How a nanobody fits the helix-and-strand face of an EthD protein, one pair of substitutions at a time

The surface at stake is a mostly greasy patch, built from helices, two strands and the loops beside them, with a few charged side chains around it. It belongs to the ethyl tert-butyl ether degradation protein EthD from Hypocreomycetidae, and the binder covering it is a nanobody. Every structure and every change in binding described here comes from a computational model's prediction; nobody has measured them.

Target sequence, possibly one domain of the protein: MTTTVTVSYESGPKFDIDYYVTKHFAIVEEKWGPLGLLSWEVLQFDEGQQYQVQAILRWKSTEAFEAASANPVTQEVIADVANFTTAKPIFIKGKSAGASSAKL
Starting nanobody: EVQLVESGGGLVQAGGSLRLSCAASGFTDDLEFIYWYRQAPGKEREWVAAIWLGGSINYADSVKGRFTISRDNSKNTVYLQMNSLKPEDTAVYYCNVWGGPRGRPIQAYWGQGTQVTVSS

This is the structural model for those sequences.
């Protein structure tokens, strides 16, 4: 069963979105792809919100994400955060509780 | 200045319990990514447990159900409660924290380790 992990960054600090979606996510794909990351999407929120950026990560399983967090290569992903923001990443895991099966 | 001070190690008989602490100072934000590692004599350092900003908690398979990581944000302290200890848990235990002062980029900090010895 796949799991979704969101990564959110609070508003306020500078955030280099171009580095994040290009350079950082190249590292993420290299390090986490082999460990079970299936896909990612980045949302950049409107001004005045509590959060400015969120990544949506889909993992092949909860177990895969948990094992990846323990893998030493993950420290390389965490270390790269300093290159695009001083905001701290917030990771939240979840499972799909529902979705539409057709266009609305 | 940032410091990590580990404590709570010692000698215990198999089946016993210990509680390790990692007290952090010099961080102006909550502790962010917190790991416990251990290194047994003649072995490579291995990951034991993690607690991430946002509350995600993870354990190595070898300790699941026996060890519990927790944090007390009011004291900037992380704990590792170790129950049902086995001789193979004998190691130096290290606290690793990613974080730092507000306005500064995230970076890694390590404690000097605390010895845990489990006798049979």
């Amino acid at each position: 069963m796949t799991t979704t992990v969101t990564v959110s960054y609070e508003s306020g600090p500078k955030f280099d979105i171009d580095y994040y979606v290009t350079k950082h996510f190249a590292i993420v794909e290299e390090k986490w792809g082999p460990l079970g990351l299936l896909s990612w999407e980045v949302l950049q929120f409107d001004e005045g919100q509590q959060y400015q950026v969120q990544a949506i990560l889909r993992w092949k399983s909860t177990e895969a994400f948990e094992a990846a967090s323990a893998n030493p290569v993950t420290q390389e992903v965490i270390a790269d955060v300093a290159n695009f923001t001083t905001a701290k990443p917030i990771f939240i895991k979840g499972k799909s509780a529902g979705a539409s099966s057709a266009k609305l | 200045e940032v410091q990590l001070v580990e404590s709570g190690g010692g000698l215990v008989q198999a089946g016993g319990s210990l509680r390790l602490s990692c007290a952090a100072s010099g961080f102006t934000d909550d502790l962010e990514f917190i790991y416990w590692y251990r290194q047994a004599p003649g072995k490579e350092r291995e990951w034991v447990a993690a607690i991430w900003l946002g509350g995600s908690i993870n354990y190595a398979d070898s300790v699941k159900g026996r060890f519990t990581i927790s944090r007390d944000n009011s004291k900037n302290t992380v704990y590792l409660q170790m129950n049902s200890l086995k001789p193979e848990d004998t190691a130096v235990y290290y606290c690793n924290v990613w974080g730092g002062p507000r306005g500064r980029p995230i970076q890694a900090y390590w404690g000097q380790g605390t010895q845990v010895t489990v006798s049979s």

Numbering simply counts along each chain, so the nanobody positions don't follow an antibody scheme. In the starting model, the first binding loop (CDR1) brings Glu32 against the target's Lys88, Phe33 against its Ile78, Pro89 and Phe91, and Tyr35 to a side-chain hydrogen bond with the backbone of its Ser69. In CDR2, Trp52 covers the target's Phe65, Ser69, Thr74 and Phe91, Leu53 sits on Ile90, and Asn58 rests on Glu66. CDR3 adds Trp98 over the target's Gln75, Ile78 and Ala79, Pro105 over Ala82 and Thr86, and Ile106 over Ile78 and Val81. From the framework, Tyr37 hydrogen-bonds to the target's Gln75 and Trp47 packs on Ala70. Each step below changes two binder residues in the incumbent, the best design so far.

Step 1 is F33N + L53I. Phe33 lies on the target's Ile78, Pro89 and Phe91, and Leu53 on its Ile90. The pair ranks far worse, so the starting design remains the incumbent. The model can no longer place the binder reliably, which leaves no new contacts to read. A likely factor is that asparagine is polar and lacks the ring that suits this greasy spot, though the step doesn't separate it from L53I.

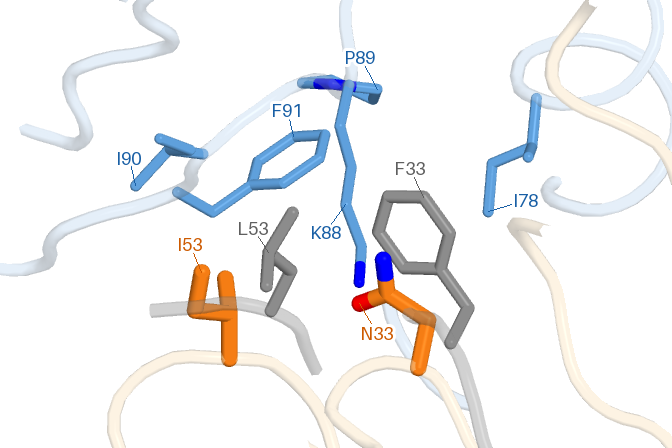
F33N and L53I near the target's Ile78, Lys88, Pro89, Ile90 and Phe91, with old side chains in gray, new ones in orange and target residues in blue. These views use one predicted model apiece and draw its polar contacts as dashes; the text goes by what most predictions agree on, which may be fewer bonds.

Step 2 returns to Phe33 with F33Q + R104L. Arg104, in CDR3, only grazes the target's Thr86 and Lys88. Predicted binding is weaker, and the incumbent stays. Gln33 keeps just light contact with Ile78, Pro89 and Phe91, while residue 104 now makes a backbone hydrogen bond to Lys88. The polar glutamine probably replaces the aromatic ring poorly, and the new backbone bond doesn't make up the difference.

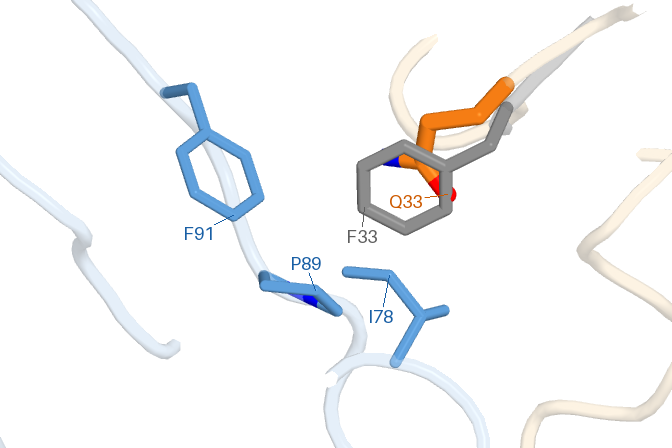
F33Q beside the target's Ile78, Pro89 and Phe91.

Next comes Y35D + P105S. Tyr35 reaches the backbone of the target's Ser69 with its side chain; Pro105 packs on Ala82 and Thr86. This version ranks far worse and is dropped. No trustworthy placement comes out of the model, so the contacts can't say which change matters more. One plausible cause is that aspartate swaps a large aromatic for a short, charged group.

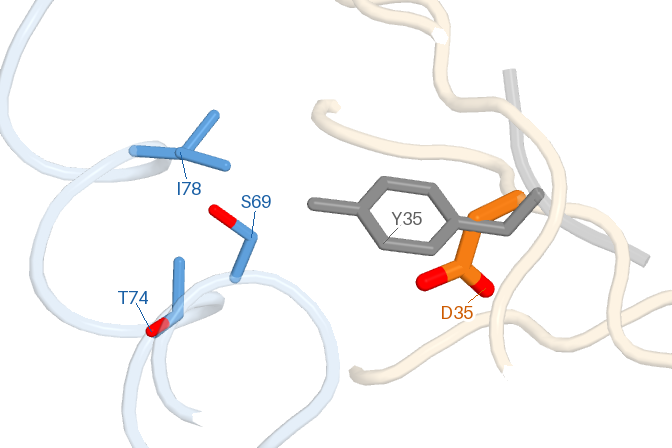
Y35D with the target's Ser69, Thr74 and Ile78.

Step 4 is D29P + N58D. Asp29 has no lasting contact with the target, whereas Asn58 packs on its Glu66. Predicted binding is much weaker, and the incumbent is unchanged. Again the predicted complex is too uncertain to read. Asp58 would put a negative charge near the negative Glu66, a likely source of repulsion, but D29P may contribute too.

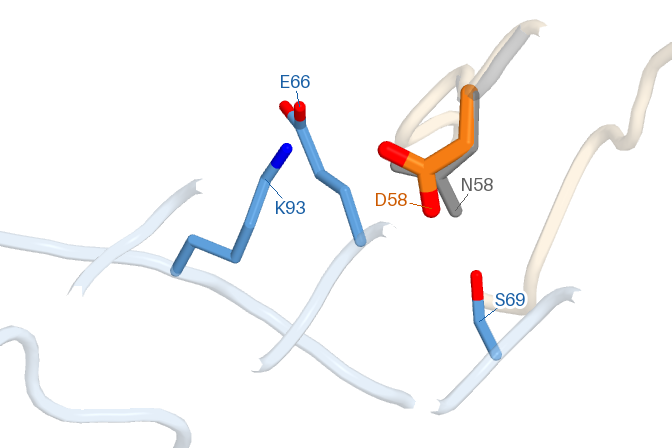
N58D, with the variant laid onto the earlier design's pose, near the target's Glu66, Ser69 and Lys93.

In step 5, P105I + I106R, both changes fall at the end of CDR3. Pro105 covers the target's Ala82 and Thr86, and Ile106 covers Ile78 and Val81. The result ranks far worse, and the incumbent holds. The model loses its confident placement. Arg106 would bring a charge to a spot lined by Ile78 and Val81, which plausibly hurts, although P105I is not tested alone.

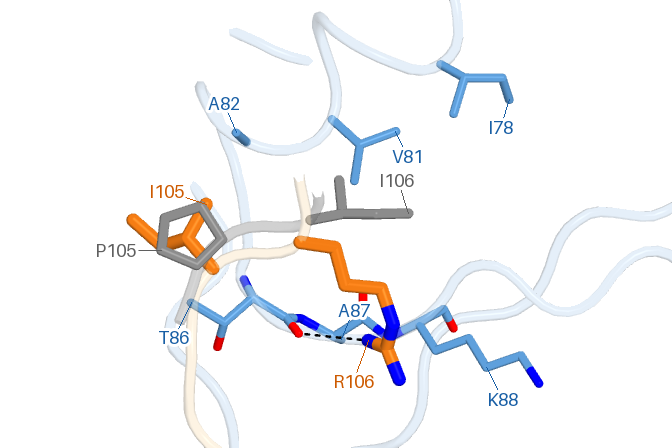
P105I and I106R near the target's Ile78, Val81, Ala82, Thr86, Ala87 and Lys88.

L53Y + G103N makes up step 6. Leu53 packs on the target's Ile90, and Gly103 lightly touches Thr86. The ranking is essentially unchanged, so the incumbent is kept. Tyr53 still lies on Ile90, and Asn103 brushes Thr86 and Lys88. Tyrosine is large and partly greasy, so it can plausibly take over leucine's role here.

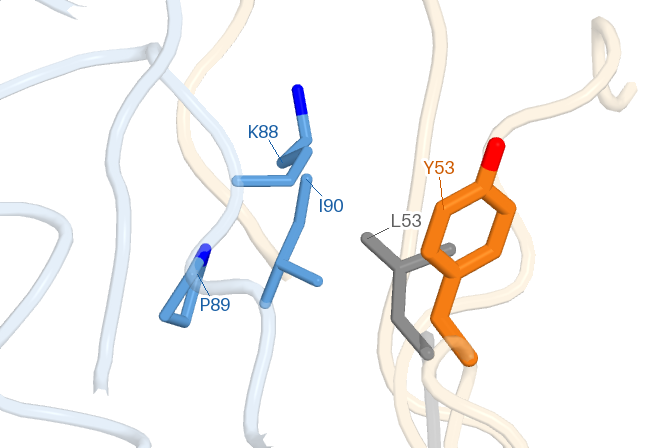
L53Y by the target's Lys88, Pro89 and Ile90.

The seventh step is S56R + N58S, both in CDR2. Ser56 only skims the target's Phe65 and Lys93; Asn58 packs on Glu66. Predicted binding is weaker, and the substitutions are not kept. Arg56 does gain packing and a salt bridge with Glu66, but it also sits close to Lys93, another positive charge. Ser58 is left with slight contact to Glu66 and Ala70, and the binder's Trp52 no longer packs on Thr74. The likely story is that one good salt bridge doesn't pay for like-charge repulsion and a shortened residue 58.

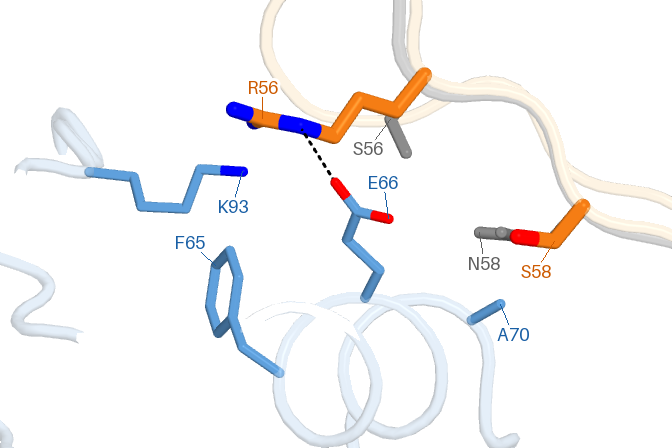
S56R and N58S, with the old binder laid onto the new pose, near the target's Phe65, Glu66, Ala70 and Lys93.

Step 8 is E32I + Y35G. Glu32 packs on the target's Lys88, and Tyr35 hydrogen-bonds through its side chain to the Ser69 backbone. The design ranks far worse, leaving the incumbent in place. There is no dependable model of the new complex. Isoleucine removes a negative charge that suits a lysine, and glycine removes a whole side chain; either loss, or both, could be responsible.

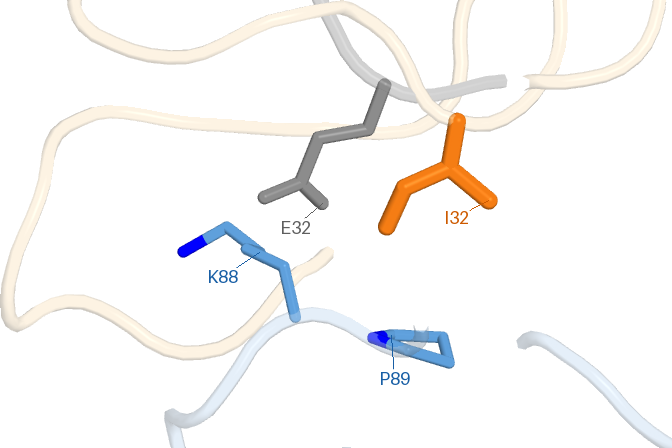
E32I near the target's Lys88 and Pro89.

Step 9 is L53R + I57N. Leu53 still packs on the target's Ile90, and Ile57 just touches Glu66. This pair ranks better and becomes the new incumbent, so both substitutions are carried forward. Oddly, the listed contacts shrink: Arg53 only grazes Phe91, and Asn57 has no steady target contact. The contacts therefore don't explain the gain, and the step can't say which substitution provides it.

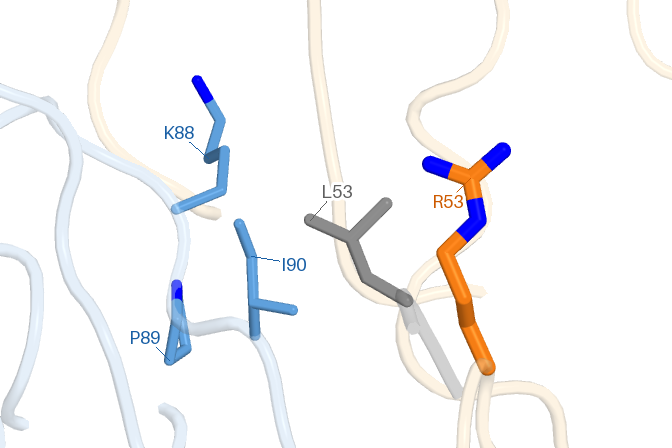
L53R beside the target's Lys88, Pro89 and Ile90.

From that new starting point, step 10 tries N58V + G100D. Asn58 now hydrogen-bonds through its side chain to the backbone of the target's Glu66 as well as packing on it, and Gly100 lightly touches Lys88. Predicted binding is far weaker, and the incumbent stays. Val58 packs on Glu66 and Ala70, while Asp100 merely brushes Thr86. Elsewhere, Pro101 and Arg104 lose backbone hydrogen bonds to Lys88, Arg102 loses a salt bridge with Glu10, and Arg53 comes close to Lys88, like charge to like. Ile106 gains packing on Pro89. Valine's side chain can't hydrogen-bond, which probably accounts for part of the loss.

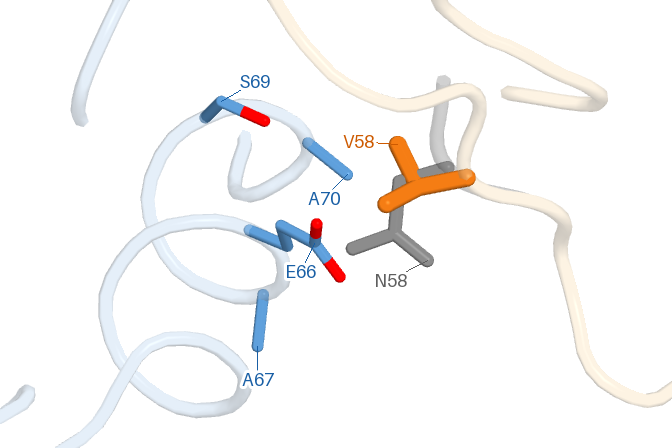
N58V with the target's Glu66, Ala67, Ser69 and Ala70.

Step 11 pairs F33D + R102K. Phe33 covers the target's Ile78, Pro89 and Phe91, and Arg102 forms a salt bridge with Glu10. The variant ranks far worse and is set aside. The model offers no firm placement. A charged aspartate is an unlikely fit for a greasy site; R102K keeps the positive charge, but its share of the loss is unknown.

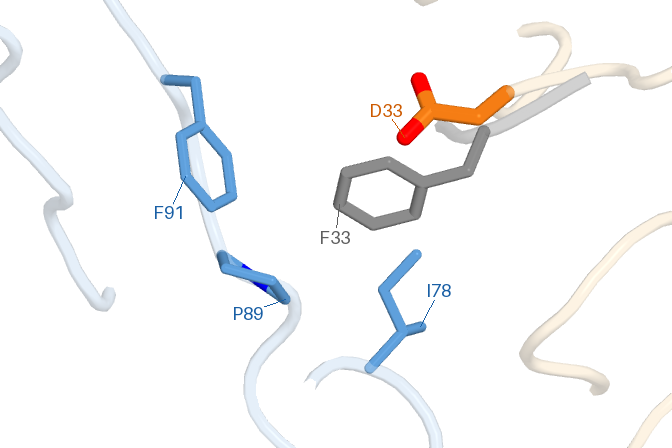
F33D, with the variant laid onto the earlier design's pose, near the target's Ile78, Pro89 and Phe91.

Step 12 is Y35W + W52Q, which exchanges one tryptophan position for another. Tyr35 makes its side-chain hydrogen bond to the Ser69 backbone, and Trp52 spreads over the target's Phe65, Ser69, Thr74 and Phe91. Predicted binding is stronger, and the pair goes into a new incumbent. Trp35 hydrogen-bonds to the backbone of Ala70 and packs on Ile78, while Gln52 keeps only Phe65. Around them, Glu32 shifts from Lys88 to Phe91, Phe33 gives up Pro89 for Ser69, and Trp47 adds Pro72. The larger aromatic at 35 probably helps by covering Ile78, though the two substitutions are never separated.

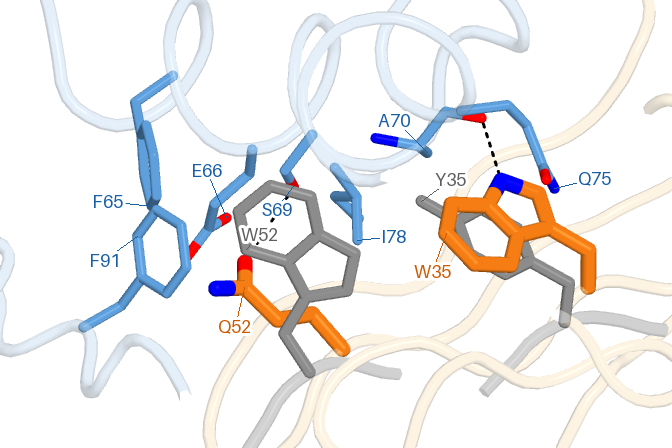
Y35W and W52Q among the target's Phe65, Glu66, Ser69, Ala70, Gln75, Ile78 and Phe91.

E32S + F33H follows. In this incumbent, Glu32 packs on the target's Phe91, and Phe33 on Ser69, Ile78 and Phe91. The change ranks far worse, and the incumbent survives. Once more the model can't settle on a placement. Histidine is aromatic but more polar than phenylalanine, and serine is much smaller than glutamate, so both probably give poorer cover.

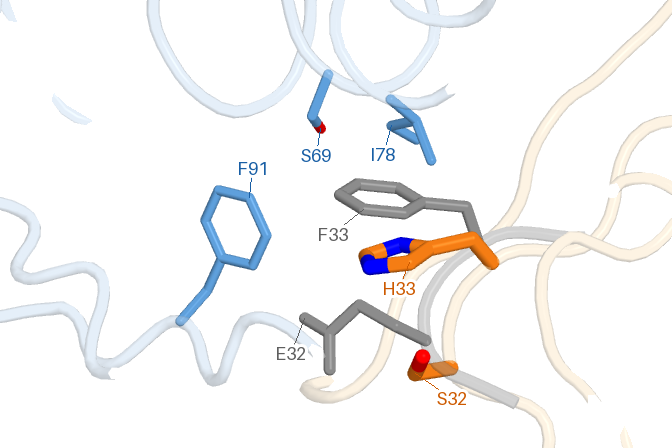
E32S and F33H, with the variant laid onto the earlier design's pose, near the target's Ser69, Ile78 and Phe91.

Step 14 is E32K + G99V. Glu32 lies on the target's Phe91, and Gly99 makes slight contact with Lys88. Predicted binding is much weaker, so neither substitution is retained. The new complex has no reliable model. Lysine reverses the charge at 32 on a surface that carries Lys88, a plausible problem, but the added bulk of Val99 can't be excluded.

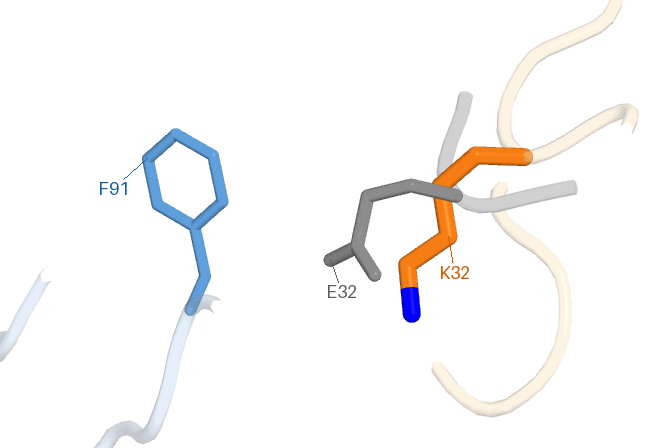
E32K near the target's Phe91.

With F33Y + G100I, step 15 keeps a ring at position 33. Phe33 packs on the target's Ser69, Ile78 and Phe91, and Gly100 just meets Lys88. The pair ranks far worse and the incumbent remains. The predicted placement isn't dependable. Tyrosine adds only a hydroxyl, whereas isoleucine adds a bulky side chain where glycine had none, so the latter may be the larger disturbance.

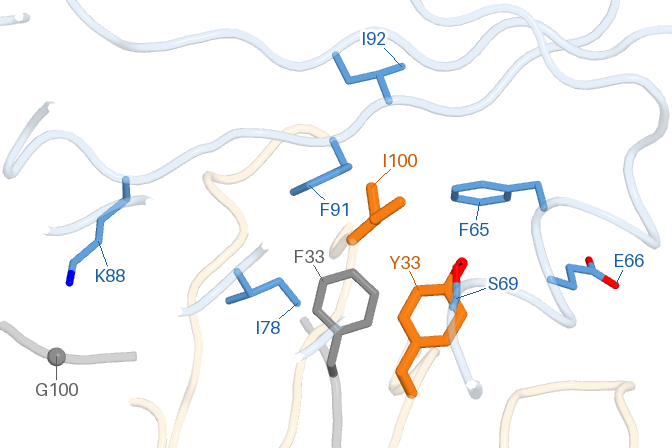
F33Y and G100I near the target's Phe65, Glu66, Ser69, Ile78, Lys88, Phe91 and Ile92.

Step 16, Q52W + G100P, puts tryptophan back at 52. Gln52 packs on the target's Phe65, and Gly100 lightly touches Lys88. Predicted binding is far weaker, and the incumbent is untouched. Trp52 actually covers more, reaching Phe65, Phe91 and Lys93, but Pro100 has no steady contact. Pro101 and Arg104 lose their backbone hydrogen bonds to Lys88, and Ile106 stops packing on it; Asp30 gains a backbone bond there. Proline is stiffer than glycine, so it may have disturbed CDR3, outweighing the extra aromatic contact.

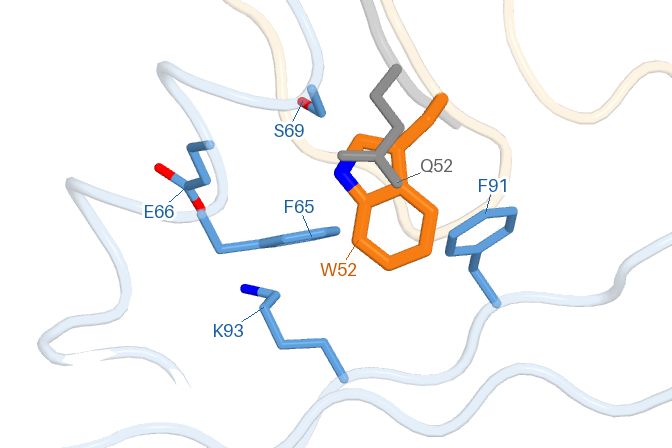
Q52W with the target's Phe65, Glu66, Ser69, Phe91 and Lys93.

Step 17 is G55Q + R102K. Gly55 skims the target's Glu66 and Lys93, and Arg102 now only brushes Lys88. This one ranks worse, and the incumbent is retained. Gln55 looks productive by itself, packing on Phe65 and Glu66 and hydrogen-bonding to Ser69. Yet Gln52 loses Phe65, Glu32 loses Phe91, and Phe33 trades Ser69 for Pro89, while Lys102 has no steady contact. The larger residue at 55 probably crowds its neighbors out of their places.

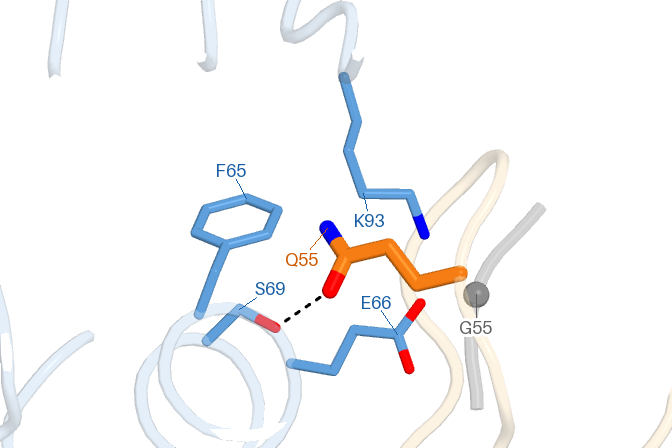
G55Q near the target's Phe65, Glu66, Ser69 and Lys93.

Step 18 is F33Y + G99W. Phe33 packs on the target's Ser69, Ile78 and Phe91, and Gly99 barely meets Lys88. Predicted binding is weaker, and the substitutions are discarded. Tyr33 keeps Ser69 and Ile78 but not Phe91, and Trp99 still touches Lys88 only lightly. Asp29 gains a salt bridge with Lys88 and Gly100 a backbone hydrogen bond to it. Against that, Trp35 loses its bond to the Ala70 backbone, Gln52 its packing on Phe65, and Pro101 its backbone bond to Lys88. Tyrosine's extra polar group may suit Phe91 less well, but bulky Trp99 is an equally possible culprit.

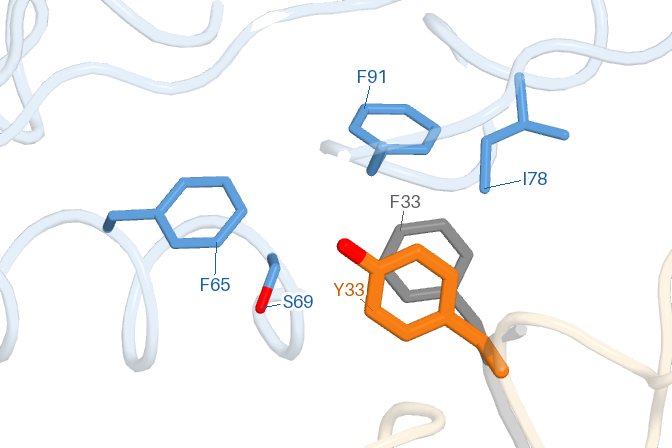
F33Y with the target's Phe65, Ser69, Ile78 and Phe91.

The best design overall is therefore the incumbent from step 12, which carries L53R + I57N + Y35W + W52Q. It ranks far better than the starting nanobody, though the model is only moderately confident in its interface.

Final nanobody: EVQLVESGGGLVQAGGSLRLSCAASGFTDDLEFIWWYRQAPGKEREWVAAIQRGGSNNYADSVKGRFTISRDNSKNTVYLQMNSLKPEDTAVYYCNVWGGPRGRPIQAYWGQGTQVTVSS

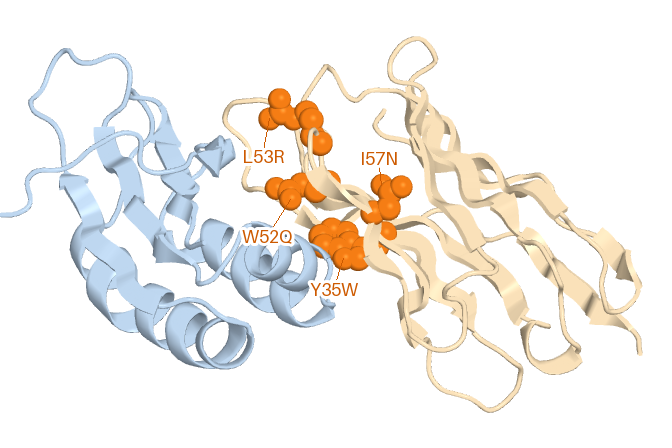
The whole final complex, with the target in pale blue, the binder in pale orange, and the side chains that differ from the start as orange spheres.

What does this target want from a binder? The predictions favor a greasy aromatic at position 33, against Ile78 and Phe91. Asparagine, glutamine, aspartate, histidine and tyrosine all lose there, though always with a partner substitution. Position 35 also favors a large aromatic: aspartate and glycine fare badly, and tryptophan appears in a winning pair. Glutamate is the best choice seen at 32, where isoleucine, serine and lysine each belong to a much weaker design.

In CDR2, asparagine at 58 looks worth keeping for its hydrogen bond to the Glu66 backbone, since aspartate, serine and valine all come with losses. Position 53 is more forgiving: tyrosine is neutral in its pair and arginine sits in a winning one. Glutamine at 52 is acceptable alongside Trp35, and more contact from tryptophan there brings no rescue when Pro100 comes with it.

In CDR3, the predictions favor leaving Gly99 and Gly100 small, and keeping Pro105 and Ile106 on the greasy stretch from Ile78 to Thr86. Trp98, Tyr37 and Asn96, which meet the target's Gln75, are never changed, so their importance is inferred from contacts alone. The things to avoid are charge or strong polarity over Ile78 and Phe91, a negative charge beside Glu66, a positive one beside Lys88 or Lys93, and bulk that gains its own contacts by displacing its neighbors'.